Student: The target is a head decoration protein from Mycolicibacterium peregrinum, and the binder is a nanobody.

Target: MSTDISVRSSSYQVEDRSWLVGTHGVDITPGITLDISKFTVVNGYIKSGQPLGKITATGLYGPYDNALSNGQEVCAGLLFSSVRAVDANGTALVKVGGARFIHGLVNTAKLPAAVDATGKADLPLIVWL

Starting design: DVQLVESGGGLVQPGGSLRLSCAYSGSTSDIVFMDWYRQAPGKERELVAGIKVGYEKYADSTNYADSVKGRFTISRDSAKNTVYLQMNSLKPEDTAVYYCNAVVYRDGEVYDYWGQGTQVTVSS

Folding the sequences together gives this model.
């Protein structure tokens, strides 16, 4: 197990946006607020490309999940940039600002989580490659 | 490569209507998006309306900026290779140069093509 602080700092700063094909749509990324309690946080952040759904009751965003019925079953975009989801002690944050990608071209094999056919249909201005 | 020619701009009074046309030609079979953007002086270019071009048995999909929803309609006539923007209930805030954009995906690469723009001025 690595205990190297510099390794942890590096992993927090590395943006992996390989799911994004080209730059079309990057200037059309509406701001959102994530409900961190709805995510499984890995290495202290939520990866860009994470499919999102809007929770109707709160207006906050959690992961897209077609099995739910609280609004998260409708895919509302892909998280545009990775966000830090924990504080300095590793404790999960509550709400974190972000942006959702809704228009452009996406390499589906590079996404951190799969989007099913229903979720793809929810995003009419994305070309799924 | 794709060539785009916008037309239909002009001077119109508030509350009036205009229909913009964007004729596209060239290597058009790989177009994935046809969009209208606008840019007012001193402002950033903004998306007004967009079409994801349908393929196989899928129909085109459209979307609109909130500021124009219900007033503007984007449509495509594939037989004429033309995209239209019907602009109704025009406001002085709609004054801008309007640009047609085509996005092509070919051989793993994304290409953006832009027209030279057409001026729309809404003024009494």

How does it sit?

Tutor: No experimental measurements are involved; structures and binding effects alike are computed. Numbering is sequential, without an antibody scheme. The binder's Phe33, in CDR1, lies across target strands and loops. Its Asp35 hydrogen-bonds to target His24 and His103, CDR2 meets the target around Val127, and CDR3 reaches from Val21 to Leu129.

Student: The first trial pairs F33P with V110L. Phe33 touches target His24, His103, Gly104, Leu105, Leu125 and Val127; Val110, in CDR3, touches Val21, Gly22 and Leu105. Would binding get stronger?

Tutor: No, it is predicted to weaken greatly, with no reliable pose. Proline may distort CDR1, but either edit could be responsible.

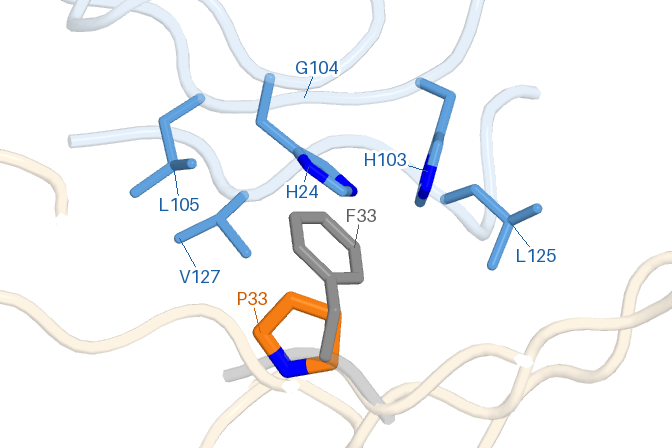
F33P, overlaid on the earlier pose near target His24, His103 and Val127, with the old side chain gray, the new orange and target residues blue. Only one of the repeated predictions is pictured each time, with dashes for its possible hydrogen bonds; the description keeps to bonds found in a majority of the models.

Student: The binder's Val103, in CDR3, rests against target His24. Tighter or looser after V103T?

Tutor: Looser, as modelled, and the placement becomes uncertain. Threonine has a similar shape, so its hydroxyl probably suits this spot less than a methyl.

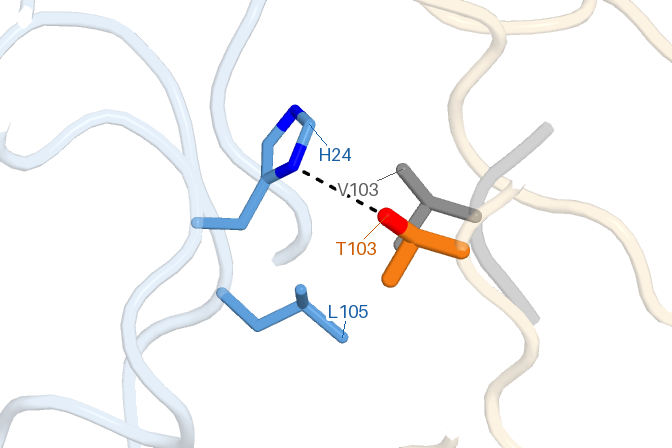
V103T beside target His24 and Leu105.

Student: Lys52, in CDR2, touches target Pro124, Leu125 and Val127 and hydrogen-bonds to Ile126's backbone. Would you call K52L stronger or weaker?

Tutor: Neither; predicted binding is comparable, so the incumbent, our best design so far, stays. Leucine only grazes the target, but new contacts, including binder Tyr55 against Val127, may compensate.

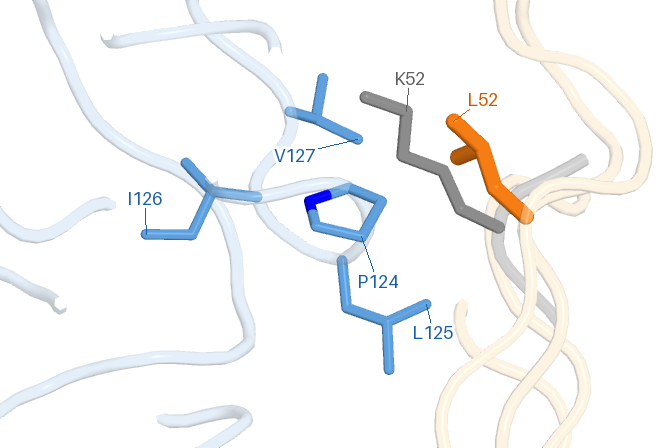
K52L beside target Pro124, Leu125, Ile126 and Val127.

Student: The binder's Tyr105, in CDR3, lies against target Leu105 and Leu129. Is binding preserved with Y105W?

Tutor: No, it is predicted to fall sharply, leaving no dependable pose. The larger ring may not fit between those leucines.

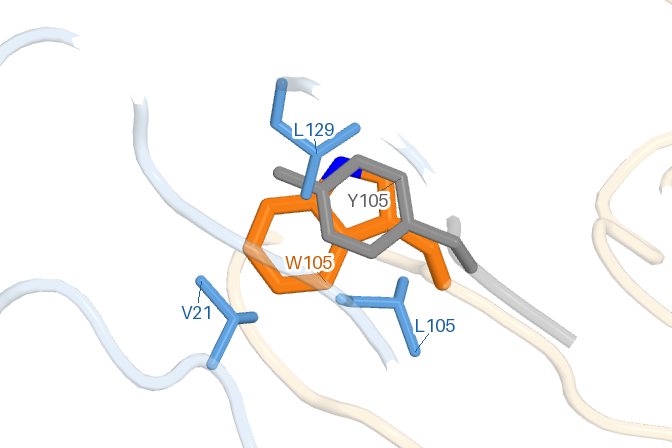
Y105W near target Val21, Leu105 and Leu129.

Student: Would F33S, replacing the ring that spans target His24 to Val127, strengthen binding?

Tutor: No, predicted binding is far weaker and the pose unresolved. A small polar residue presumably leaves that largely hydrophobic patch uncovered.

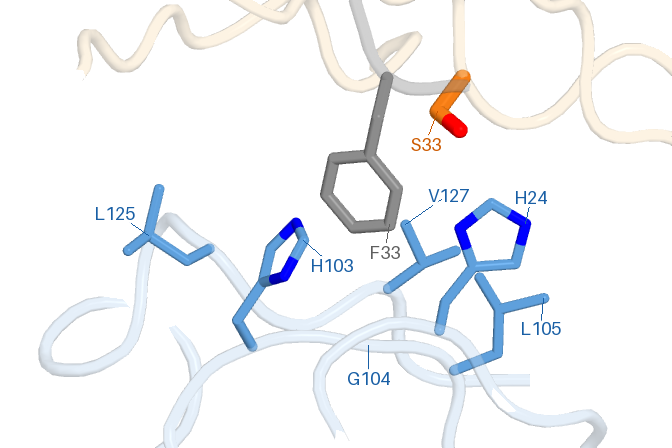
F33S facing target His24, His103, Leu125 and Val127.

Student: F33Y alters the same ring, while V32I alters a neighbor that grazes target Leu105 and Val127. Tighter or looser?

Tutor: Much looser in the prediction, without a trustworthy pose. Burying a hydroxyl could be costly, though the edits can't be separated.

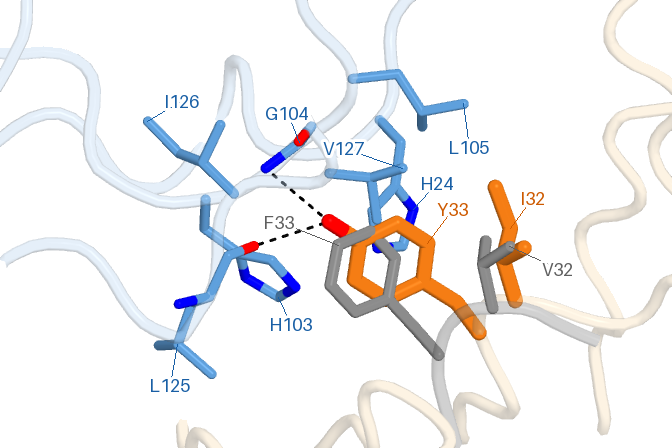
F33Y and V32I near target His103, Leu105 and Val127.

Student: Y105R replaces the ring on target Leu105 and Leu129, and D112N, in CDR3, replaces a hydrogen-bond partner of His24. Stronger or weaker?

Tutor: Far weaker, by prediction, with no clear placement. A charge beside leucines may hurt, as may losing the carboxylate by the histidine.

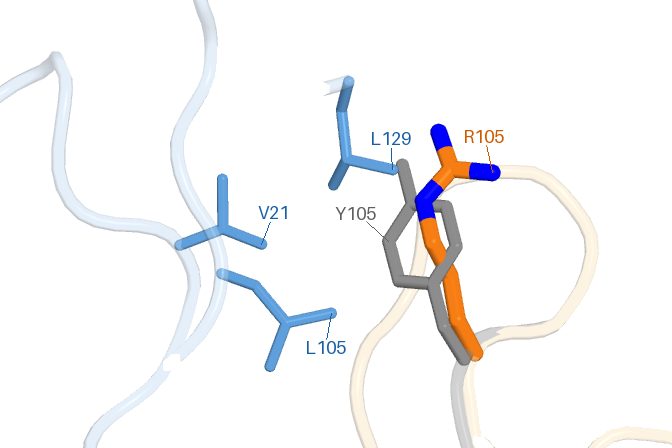
Y105R near target Val21, Leu105 and Leu129.

Student: With F33I replacing the ring over target His103, Leu125, Val127 and their neighbors, is binding preserved?

Tutor: Preserved and greatly improved, as computed, making this the incumbent. Ile33 packs against just Val127, and binder Tyr37 gains target Ile28. Staying hydrophobic probably helps, but these contacts don't explain so large a gain.

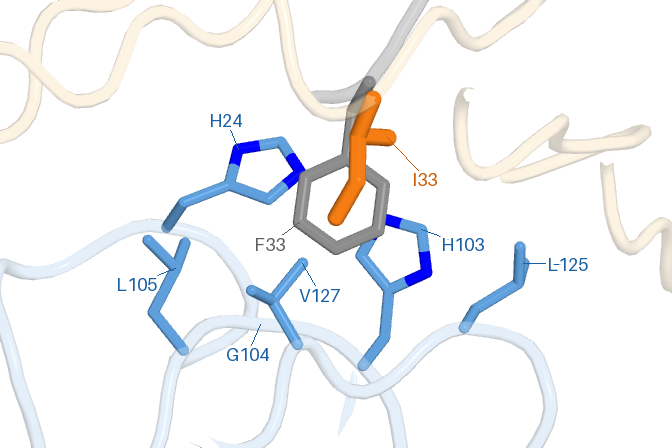
F33I facing target His103, Leu125 and Val127.

Student: Would Y105L, where the binder's tyrosine meets target Leu105 and Leu129, strengthen that incumbent?

Tutor: No, it is expected to weaken considerably. Leucine touches both partners, but binder Val32 loses Val127, and Lys52 loses a bond to Pro124's backbone. Tyrosine's particular shape may matter more than hydrophobicity alone.

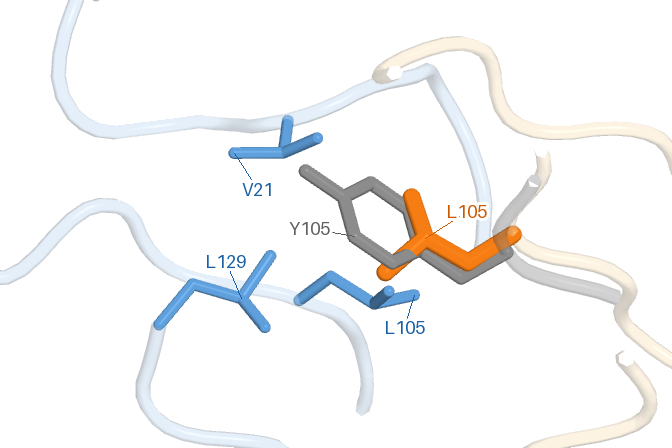
Y105L near target Val21, Leu105 and Leu129.

Student: I51M and K52I come together in CDR2. Ile51 grazes target Leu125; Lys52 now touches Val127 and bonds to the backbones of Pro124 and Ile126. Tighter or looser?

Tutor: Tighter, as predicted, so both carry forward. Met51 still only grazes Leu125, Ile52 packs against Leu125 and Val127, and binder Tyr55 gains Val127 and Leu129. Branched isoleucine may fit where leucine did little, though neither edit is isolated.

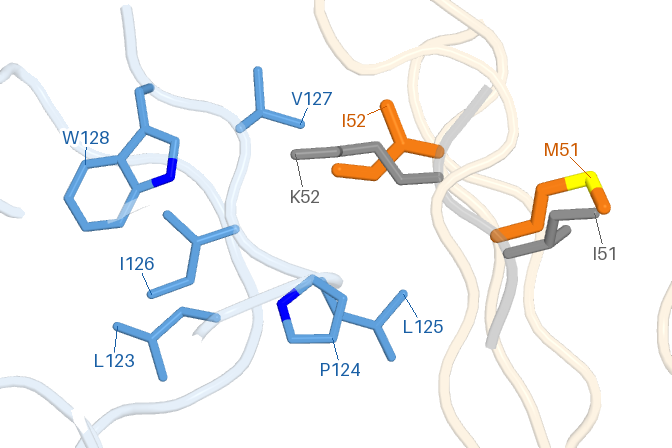
K52I and I51M beside target Pro124, Leu125, Ile126 and Val127.

Student: The binder's Ile33 now touches target His103 and Val127. Is I33Q stronger or weaker?

Tutor: Much weaker, as modelled, with no credible pose. Like serine, glutamine probably brings unwelcome polarity to this patch.

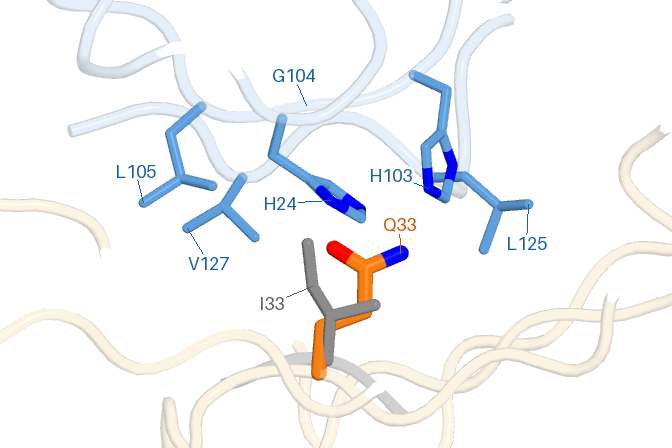
I33Q facing target His103, Leu125 and Val127.

Student: Gly50, in CDR2, lightly brushes target Leu125. Does G50S preserve binding?

Tutor: No, predicted binding drops steeply. Serine merely brushes His103 and Leu125, so contacts don't explain it; perhaps there is little room for a side chain.

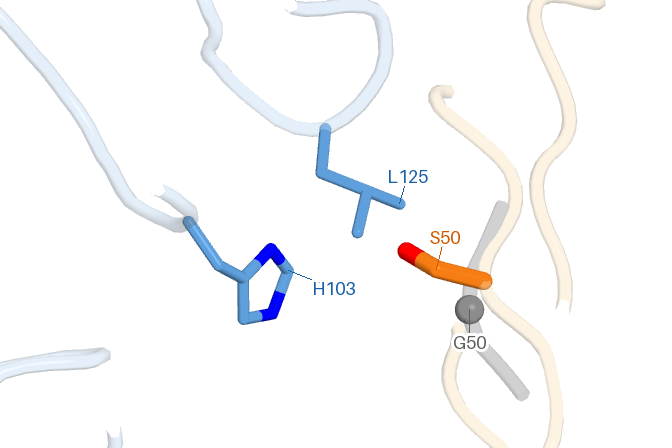
G50S near target His103 and Leu125.

Student: Would I33F, restoring the ring where isoleucine touches target His103 and Val127, strengthen binding?

Tutor: Yes, it is predicted to, and this becomes the incumbent. Phe33 regains its original broad contacts, binder Val32 meets target Leu105, and Tyr58 packs against Val127 and bonds to Trp128's backbone. The earlier preference reverses, apparently because positions 51 and 52 have changed.

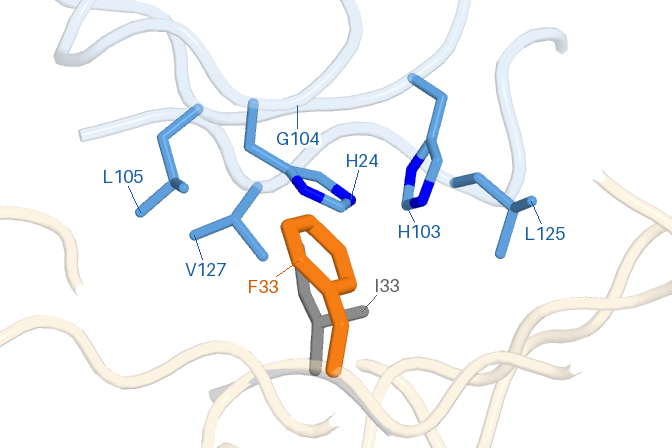
I33F facing target His24, His103, Leu105 and Val127.

Student: F33Y alters that restored ring, together with G108S in CDR3, where glycine grazes target Val21. Tighter or looser?

Tutor: Far looser, computationally. Tyr33 keeps the packing and adds hydrogen bonds to the backbones of Gly104, Leu125 and Val127, yet binder Ser61 loses its bond to Pro124, and Ser108 makes no lasting contact. The new bonds may not repay burying a hydroxyl, or losing glycine may strain CDR3.

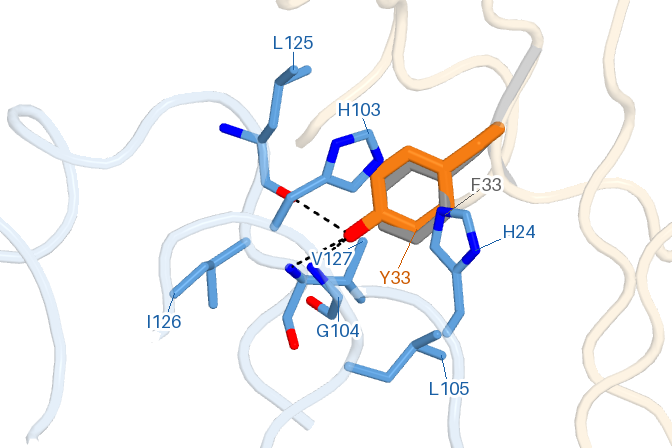
F33Y facing target Gly104, Leu125 and Val127.

Student: G50L replaces the glycine near target Leu125, and V110T the valine on Val21 and Gly22. Stronger or weaker?

Tutor: Much weaker, in the model. Thr110 keeps those contacts, while Leu50 presses on target His103 and binder Asp35 loses its bond there. Crowding at position 50 would fit the serine result, but threonine may contribute.

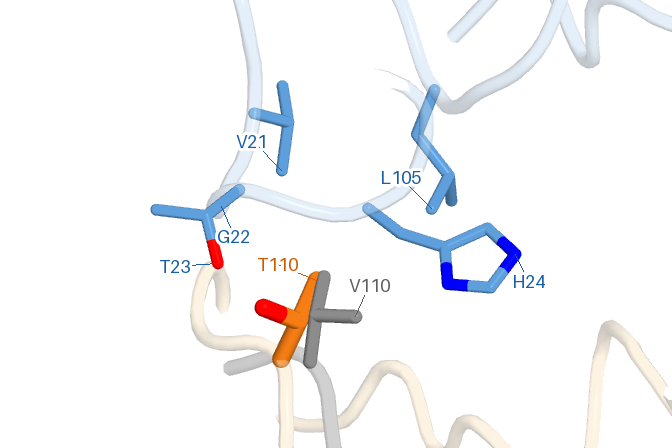
V110T beside target Val21 and Gly22.

Student: The binder's Asp112 hydrogen-bonds to target His24. Is binding preserved with D112Y?

Tutor: No, it is predicted to be greatly reduced. Tyrosine packs against His24 and bonds to Thr23 and both residues' backbones, but binder Asp35 loses packing on His103 and Ser61 its bond to Pro124. The histidine may prefer a compact, acidic partner.

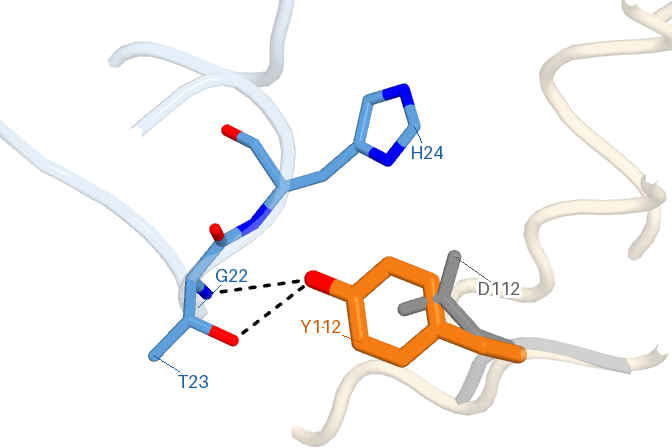
D112Y beside target Gly22, Thr23 and His24.

Student: Tyr55, in CDR2, rests on target Val127. Would Y55F strengthen binding?

Tutor: No, predicted binding stays about the same, and the incumbent stands. Phenylalanine keeps the contact, suggesting the hydroxyl adds little.

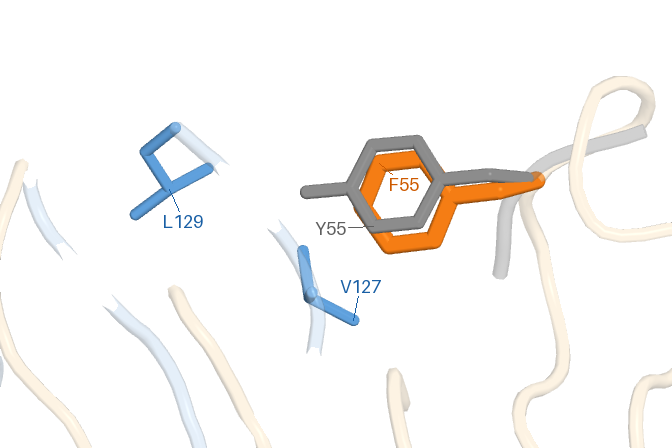
Y55F near target Val127 and Leu129.

Student: Which design is best overall?

Tutor: The one carrying I51M and K52I, with Phe33 restored. It is predicted to bind far better than the start, with a confidently modelled interface.

Final design: DVQLVESGGGLVQPGGSLRLSCAYSGSTSDIVFMDWYRQAPGKERELVAGMIVGYEKYADSTNYADSVKGRFTISRDSAKNTVYLQMNSLKPEDTAVYYCNAVVYRDGEVYDYWGQGTQVTVSS

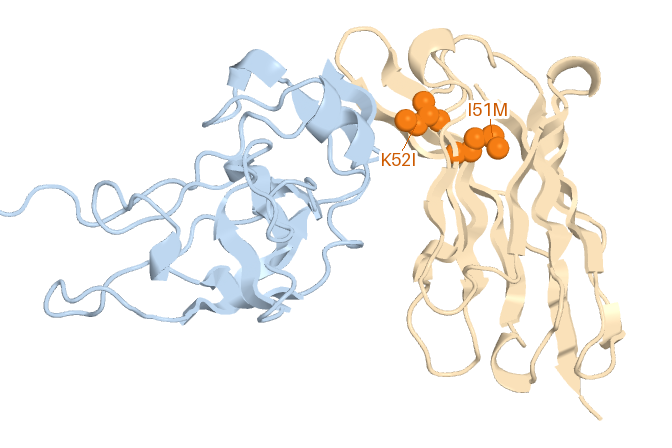
The final complex, with the target pale blue, the binder pale orange and side chains differing from the start as orange spheres.

Student: What does this target want from a binder?

Tutor: The predictions favor hydrophobic cover for target Leu105, Leu125 and Val127. That means phenylalanine or isoleucine at binder position 33, depending on CDR2, with phenylalanine preferred alongside Met51 and Ile52. They favor tyrosine at binder 105 against the target leucines, valine at 103 against His24, and either tested ring at 55. The best design also keeps Asp35 and Asp112 bonded to the histidines, Val110 on Val21, and Tyr58 and Ser61 bonded to target backbone.

They disfavor polar residues at binder 33 and 103, replacing Gly50 or Tyr105, and bulk at 112. Extra hydrogen bonds alone are no promise of tighter predicted binding.